Mutating an antibody Fv against a Clp1 beta-sandwich protein

A surface built from beta strands asks a binder to do several things at once: cover hydrophobic side chains, accommodate the charges among them, and replace the water that bonds to exposed backbone. Here that problem was posed by a Clp1 N-terminal beta-sandwich domain-containing protein from Lichtheimiaceae.

The target sequence, possibly a single domain of the protein, was: MQTEASPSLGITSLDITRTVDLEPDHEFRFEVEFNKKVQIKLLKGTAEIFGTEIAVGVSYTFTGRKVAVYTWHGCALEISFFFQSFFLIT

The starting antibody Fv was: VH: QVQLQQSGPELVKPGVSVKISCKASGYDFKIFETYWVKQRPGQGLEWIGWIWLYFNLRKYNEKFKGKATLTADTSSSTASMQLSSLTSEDSAVYFCARSDGNSLAYWGQGTSVTVSS VL: DIVLTQSPASLAVSLGQRATISCRASESLYDDGYNYLNWYQQKPGQPPKLLIYRASNLASGIPARFSGSGSRTDFTLTINPVEADDVATYYCQQGKKDPATFGSGTKLEIK

Here is the predicted structure of the unmutated complex.
Amino acid sequence: MQTEASPSLGITSLDITRTVDLEPDHEFRFEVEFNKKVQIKLLKGTAEIFGTEIAVGVSYTFTGRKVAVYTWHGCALEISFFFQSFFLIT
Amino acid sequence: QVQLQQSGPELVKPGVSVKISCKASGYDFKIFETYWVKQRPGQGLEWIGWIWLYFNLRKYNEKFKGKATLTADTSSSTASMQLSSLTSEDSAVYFCARSDGNSLAYWGQGTSVTVSS
Amino acid sequence: DIVLTQSPASLAVSLGQRATISCRASESLYDDGYNYLNWYQQKPGQPPKLLIYRASNLASGIPARFSGSGSRTDFTLTINPVEADDVATYYCQQGKKDPATFGSGTKLEIK
């Protein structure tokens, strides 16, 4: 790492939440880096993660891993993405 | 610095298709949603859809399903919108914008599409 | 779809005075502690520029003479004092529910 000049660094937190509908017999896949966090909440219908049925209204948090959400009968999911970014502070 | 650079103006005939590009720089393109917005003269702003590569998700305003197709390429950090079967109603300025899920702080410069006979 | 009704459609304000622009939503924009109503400024030939996010938060680089207030269905953008550079059209936009929707705009002019 170079140490010639050390500008001030700031942190920006980002929360993005979206609702997604999955059709019956569909799978939703993503990979979460170690410096990021994703929450999945089942809003309606049925779904499973790695073969385990998840509960309606409960948030499941993932970081540093691959995730697959599967639905036999269709579902609605809430997806929340949490991320911090760095920028120079004036 | 965050920038969204759109492709240049288009003058096209009715019935053809046009593809508008939006090249992103200064941020991790796949993390943020890219919104597309239409503005006709004397009309307000209309949301067309968004694309979110992190989850490989797209969503369209029902009004634009069948008209607009959203794609993106992570390797070039470019979002694209294809407008099909153009009519005079499609003449507008089209914007891309970066959304963080609740607001649009960064916008492209706009692409004017003119459909003329 | 959530309808945003802006008023007035246009206004003329003397330099140095206060301008007030209203935006009313057809349903509450409140969710989990936040009101998802944003304000934009647009000048001819330019893209919209974010002024206020989540009802009352000033966007980066925007002068403090811009402020936002309100909650749930009734929101206000205030410009005080108005300067010549503020001649533009102002839009509210809701980010609570897809499709995202915009108000019809308010054109600000200087008397």
């Amino acid at each position: 790492m170079q140490t010639e000049a050390s500008p001030s660094l700031g942190i920006t937190s980002l929360d993005i939440t979206r609702t997604v509908d999955l059709e019956p017999d569909h799978e939703f896949r993503f990979e979460v880096e170690f410096n990021k966090k994703v929450q999945i909440k089942l809003l309606k219908g049925t779904a499973e993660i790695f073969g385990t049925e998840i509960a309606v209204g409960v948030s499941y948090t993932f970081t540093g891993r691959k995730v697959a959400v599967y639905t036999w009968h269709g579902c609605a999911l809430e997806i929340s993405f949490f991320f911090q970014s760095f920028f120079l502070i004036t | 610095q965050v920038q969204l650079q759109q492709s240049g103006p288009e003058l096209v005939k009715p019935g053809v298709s046009v593809k508008i590009s939006c090249k992103a720089s200064g941020y991790d393109f796949k993390i943020f949603e890219t919104y597309w917005v239409k503005q006709r003269p004397g009309q307000g702003l209309e949301w067309i859809g968004w694309i979110w590569l992190y989850f490989n998700l797209r969503k369209y305003n029902e009004k634009f399903k069948g008209k607009a197709t959203l794609t993106a390429d992570t390797s070039s950090s470019t979002a694209s919108m294809q407008l099909s079967s153009l009519t005079s109603e499609d003449s507008a300025v089209y914007f891309c914008a970066r959304s963080d899920g609740n607001s649009l702080a960064y916008w492209g410069q706009g692409t004017s599409v003119t459909v003329s006979s | 779809d959530i309808v945003l009704t802006q008023s007035p459609a246009s206004l003329a304000v003397s330099l140095g005075q206060r301008a007030t622009i209203s935006c009313r939503a057809s349903e509450s924009l409140y969710d989990d502690g936040y009101n998802y109503l944003n304000w934009y400024q647009q000048k001819p030939g330019q893209p919209p520029k974010l002024l206020i996010y989540r009802a009352s938060n000033l966007a980066s680089g925007i002068p403090a003479r811009f402020s936002g207030s309100g909650s749930r269905t009734d929101f206000t953008l205030t410009i005080n004092p108005v300067e010549a550079d503020d001649v533009a059209t102002y839009y509210c936009q809701q980010g609570k529910k897809d499709p995202a929707t915009f108000g019809s705009g308010t054109k600000l002019e200087i008397k």

All structures and changes in binding came from computational prediction, and none was measured in the lab. Antibody residues are marked HC (heavy chain) or LC (light chain) and numbered sequentially along each chain. Each mutant was made from, and compared with, the best design so far, called the template.

Mutant 1. LC alanine 100, in CDR-L3, was changed to proline. The starting antibody could not be placed reliably on the target, so the alanine had no assignable partners. The mutation was predicted to be neutral and was not kept. The proline made no consistent contact, suggesting that it offered the target nothing new.

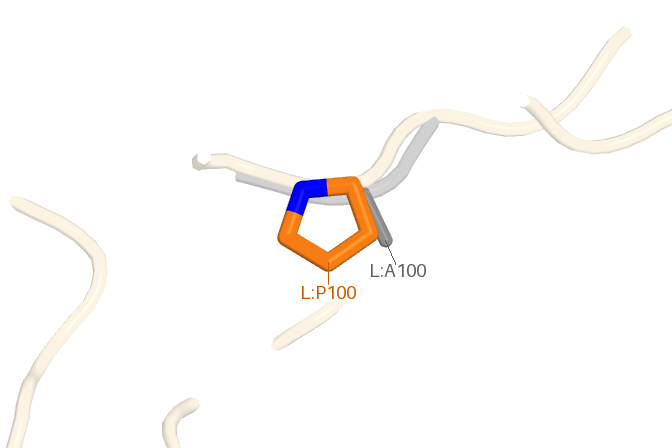
LC alanine 100 to proline, with the old side chain gray and the new one orange; target residues, blue in close-ups, are too distant to appear here. Only one of the repeated predictions is pictured each time, with dashes for its possible hydrogen bonds; the text goes by what most predictions agree on, which may be fewer bonds.

Mutant 2. HC glutamate 33, in CDR-H1, was changed to proline. The glutamate's contacts were likewise uncertain. This mutation was predicted to be strongly beneficial, and the mutant became the template. The proline rested against target Ile16. A compact nonpolar ring probably suited that neighbor better than a carboxylate, which is costly to bury, and it may also have steadied the loop.

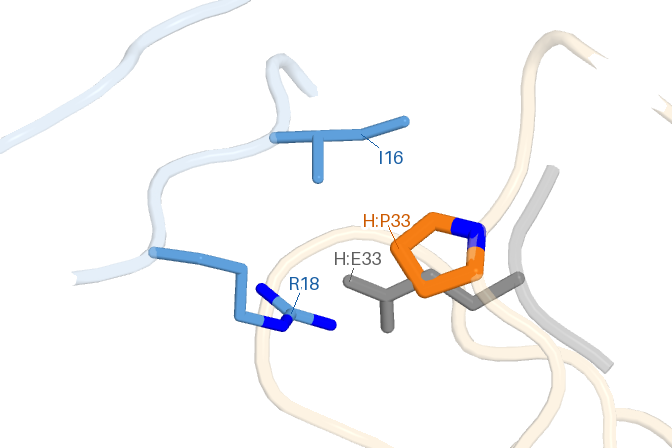
HC glutamate 33 to proline, with target Ile16 and Arg18.

Mutant 3. HC serine 99, in CDR-H3, which hydrogen-bonded to target Arg18, was changed to aspartate. The predicted effect was neutral, leaving the template unchanged. Aspartate formed a salt bridge with Arg18, but the HC Gly101 backbone lost its bond to that arginine. HC Phe32 and HC Trp52 also parted from target Ile16 and Ile79, respectively, so gains and losses may have cancelled.

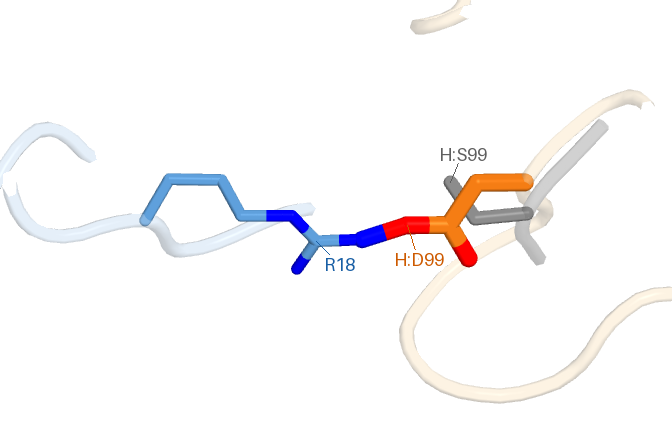
HC serine 99 to aspartate, with target Arg18.

Mutant 4. LC aspartate 98, in CDR-L3, which only grazed target Thr19, was changed to histidine. The mutation was predicted to be strongly deleterious and was discarded. Histidine found no stable partner, while LC Tyr53 gained contact with target Ser13. These small shifts did not explain so large a penalty.

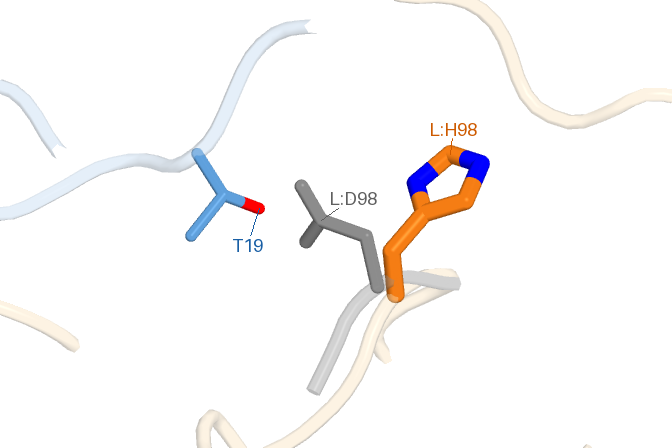
LC aspartate 98 to histidine, with target Thr19.

Mutant 5. HC phenylalanine 55, in CDR-H2, was changed to methionine. The ring had sat among target Phe28, Phe30, Val38 and Ile79. The exchange was predicted to be neutral, and phenylalanine stayed. Methionine kept these partners except Phe28, and neighboring HC Tyr54 moved its hydrogen bond from the backbone of target Glu31 to that of Glu33. A flexible hydrophobic chain apparently covered this patch adequately.

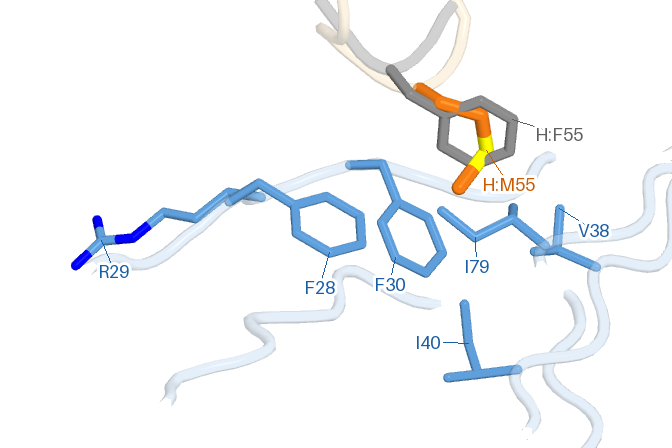
HC phenylalanine 55 to methionine, with target residues including Phe28, Phe30, Val38 and Ile79.

Mutant 6. LC aspartate 32, in CDR-L1, which had no persistent target contact, was changed to lysine. Predicted to be beneficial, this mutation joined HC Pro33 in the template. Lysine formed a salt bridge with target Glu78. Its length and positive charge probably let it engage a carboxylate that aspartate would have repelled.

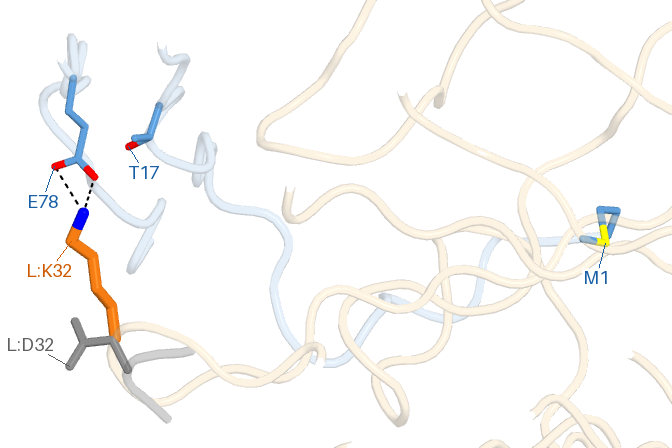
LC aspartate 32 to lysine, with target Met1, Thr17 and Glu78.

Mutant 7. LC tyrosine 36, another CDR-L1 residue without a regular target partner, was changed to glutamate. The result was predicted to be neutral, and the template stood. Glutamate also stayed out of contact, which may explain the tolerance. A new hydrogen bond between HC Asn102 and target Arg18 brought no evident advantage.

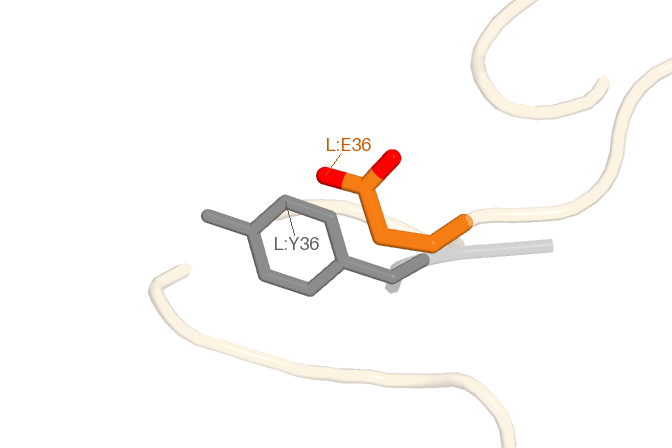
LC tyrosine 36 to glutamate, with no target residue near enough to draw.

Mutant 8. HC phenylalanine 55, lying against target Phe28, Phe30, Val38 and Ile79, was changed to leucine. This was predicted to be deleterious and was not adopted. Leucine retained all but Phe28, HC Tyr54 gained a bond to the target Glu33 backbone, and HC Trp52 left target Ile79. Methionine had given up Phe28 without penalty, so that loss alone was an insufficient explanation. The shorter, branched leucine may have fitted the patch less well.

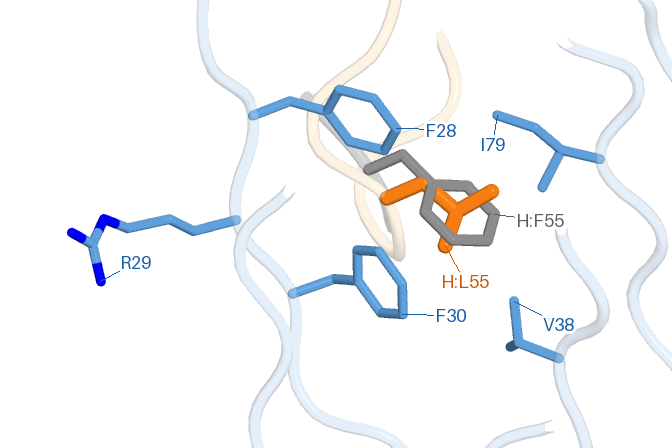
HC phenylalanine 55 to leucine, with target Phe28, Arg29, Phe30, Val38 and Ile79.

Mutant 9. HC serine 99, a hydrogen-bond partner of target Arg18, was changed to valine. The prediction was neutral, so serine remained. Valine lay against the arginine instead of bonding to it. Since serine, aspartate and valine fared alike, this position seemed to accept small side chains of quite different chemistry.

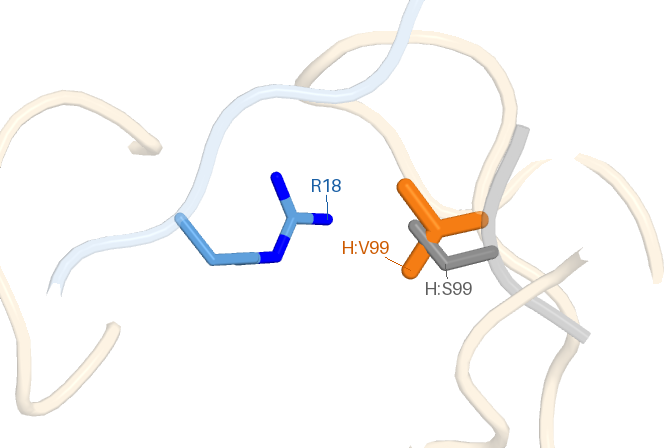
HC serine 99 to valine, with target Arg18.

Mutant 10. HC asparagine 102, in CDR-H3, which lightly brushed target Asp15, Thr17 and Arg18, was changed to aspartate. The mutation was predicted to be neutral and was set aside. Aspartate made no lasting contact, but HC Asp100 and HC Ser103 gained hydrogen bonds to target Thr12, while HC Trp52 lost target Ile79. The loop appeared to accommodate a similarly shaped residue by trading contacts.

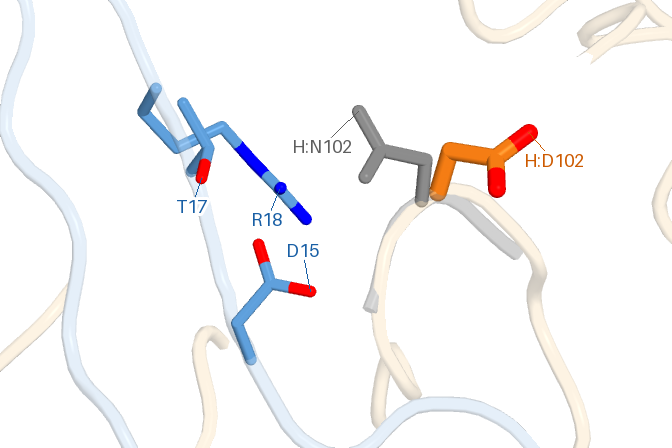
HC asparagine 102 to aspartate, with target Asp15, Thr17 and Arg18.

Mutant 11. HC asparagine 102, with the same glancing contacts, was changed to glycine. The predicted effect was strongly deleterious, and asparagine was retained. Glycine only skimmed target Arg18, and the adjacent HC Gly101 lost its backbone bond to that residue. Because aspartate had been tolerated without steady contacts of its own, a plausible cause was that consecutive glycines left the loop too flexible.

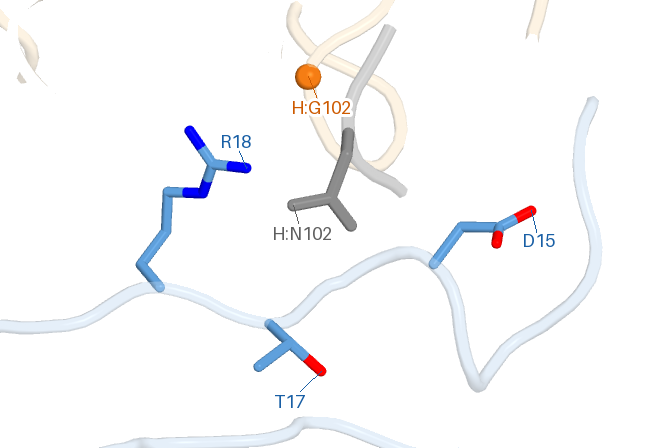
HC asparagine 102 to glycine, with target Asp15, Thr17 and Arg18.

Mutant 12. HC isoleucine 31, in CDR-H1, which leaned on target Phe81 and Phe83, was changed to aspartate. The mutation was predicted to be beneficial and entered the template. Aspartate kept both aromatic contacts and added a salt bridge to target Lys36, while HC Tyr54 gained contact with target Val32 and a bond to the target Glu33 backbone. These gains apparently outweighed placing like charges together, HC Asp31 near target Glu33 and HC Lys30 near target Lys36. Some packing by HC aromatic residues against target Ile16, Val20 and Ile79 was also lost.

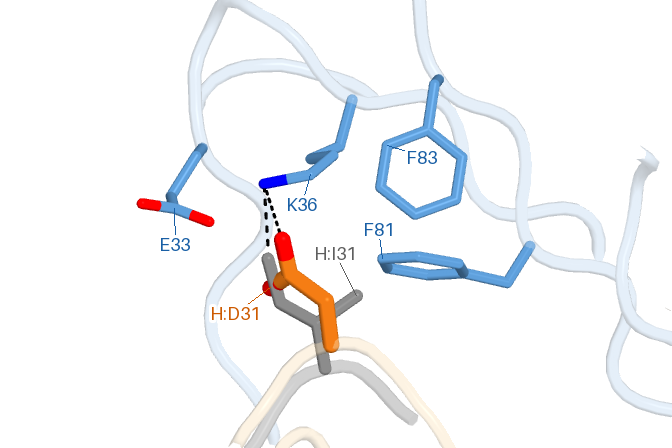
HC isoleucine 31 to aspartate, with target Glu33, Lys36, Phe81 and Phe83.

Mutant 13. HC glycine 101, in CDR-H3, whose backbone hydrogen-bonded to target Arg18, was changed to arginine. The change was predicted to be deleterious and was dropped. The new residue touched target Ser13 and Leu14 and formed a backbone-to-backbone bond with Asp15, and HC Phe32 regained target Ile16. However, the Arg18 bond disappeared, and LC Tyr53 lost target Leu14. The bulky side chain probably pushed the loop into a less favorable arrangement.

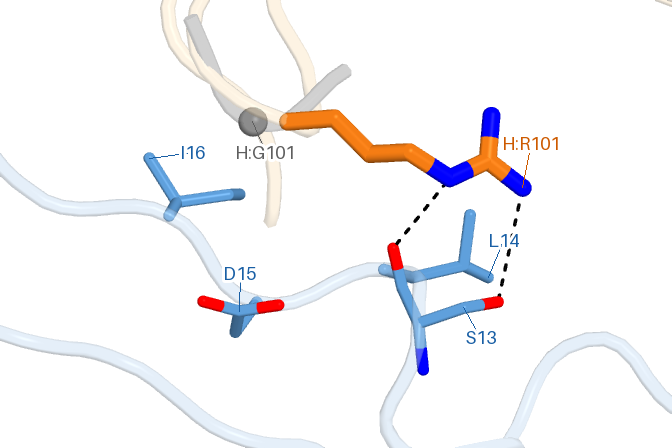
HC glycine 101 to arginine, with target Ser13, Leu14, Asp15 and Ile16.

Mutant 14. HC tyrosine 54, in CDR-H2, was changed to lysine. Tyrosine had contacted target Val32, Glu33, Lys36 and Phe81, hydrogen-bonding to the Glu31 and Glu33 backbones and the Glu33 side chain. The prediction was deleterious, so tyrosine stayed. Lysine kept the Glu31 bond and Phe81 contact and formed a salt bridge with Glu33, but lost the rest. Elsewhere, some like-charge pairs separated, and the salt bridge from LC Arg54 to target Asp15 broke. A new charge pair seemingly could not replace the tyrosine's combined packing and hydrogen bonding.

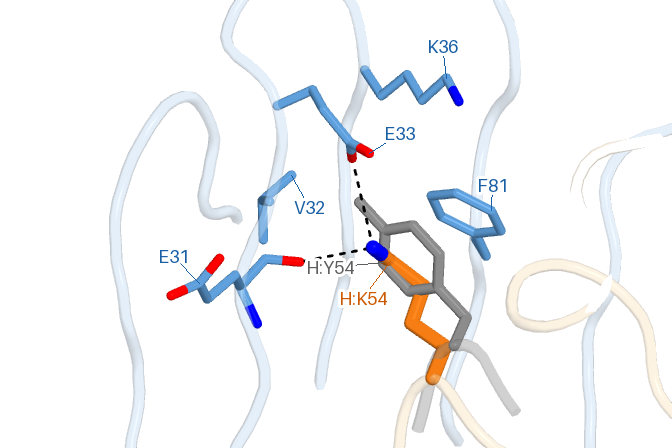
HC tyrosine 54 to lysine, with target Glu31, Val32, Glu33, Lys36 and Phe81.

Mutant 15. HC aspartate 100, in CDR-H3, which scarcely reached target Leu14, was changed to glutamine. This was predicted to be neutral and was not carried forward. Glutamine settled against Leu14, and HC Trp50 regained target Val20. Losing the links from HC Ser99 to target Arg18 and from LC Arg54 to target Asp15 may have offset that packing.

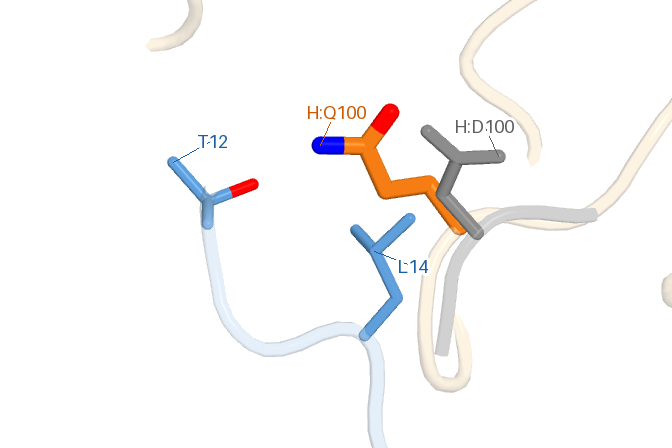
HC aspartate 100 to glutamine, with target Thr12 and Leu14.

The best design overall was mutant 12, combining HC glutamate 33 to proline, LC aspartate 32 to lysine and HC isoleucine 31 to aspartate. Together these were predicted to be strongly beneficial relative to the start, and the interface was modelled with confidence.

Its sequence was: VH: QVQLQQSGPELVKPGVSVKISCKASGYDFKDFPTYWVKQRPGQGLEWIGWIWLYFNLRKYNEKFKGKATLTADTSSSTASMQLSSLTSEDSAVYFCARSDGNSLAYWGQGTSVTVSS VL: DIVLTQSPASLAVSLGQRATISCRASESLYDKGYNYLNWYQQKPGQPPKLLIYRASNLASGIPARFSGSGSRTDFTLTINPVEADDVATYYCQQGKKDPATFGSGTKLEIK

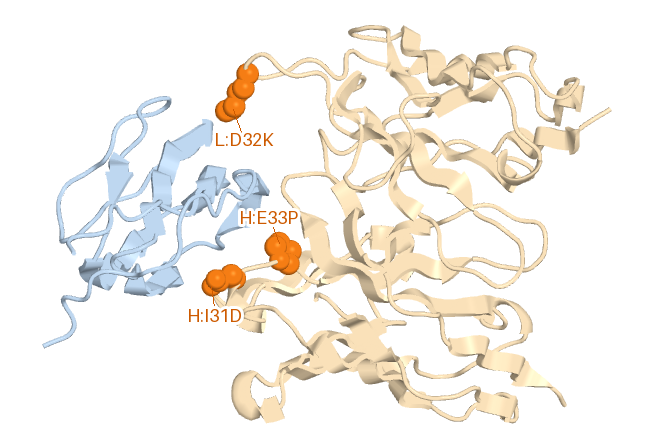
The final complex, with the target pale blue, the antibody pale orange and the side chains that differ from the start as orange spheres.

For this target, the predictions favored a hydrophobic center bordered by polar partners, supplied mostly by the heavy chain. HC Phe55 covered target Phe28, Phe30, Val38, Ile79 and Phe81, and methionine was an acceptable substitute when tried. HC position 33 favored proline over glutamate beside target Ile16, and HC position 54 favored a hydrogen-bonding aromatic side chain over lysine. Target Arg18 was held by HC Tyr35, Trp50 and Trp52, none of which was varied, along with a small residue at HC position 99 and the HC Gly101 backbone. Around these, the preferred charges were aspartate at HC position 31, facing target Lys36, and lysine at LC position 32, facing target Glu78.

The predictions argued against leucine at HC position 55, arginine at HC position 101, glycine at HC position 102 and, for unclear reasons, histidine at LC position 98. They also favored judging each new salt bridge by what it displaced, since those made at HC positions 54 and 99 came with lost packing and hydrogen bonds and brought no predicted gain.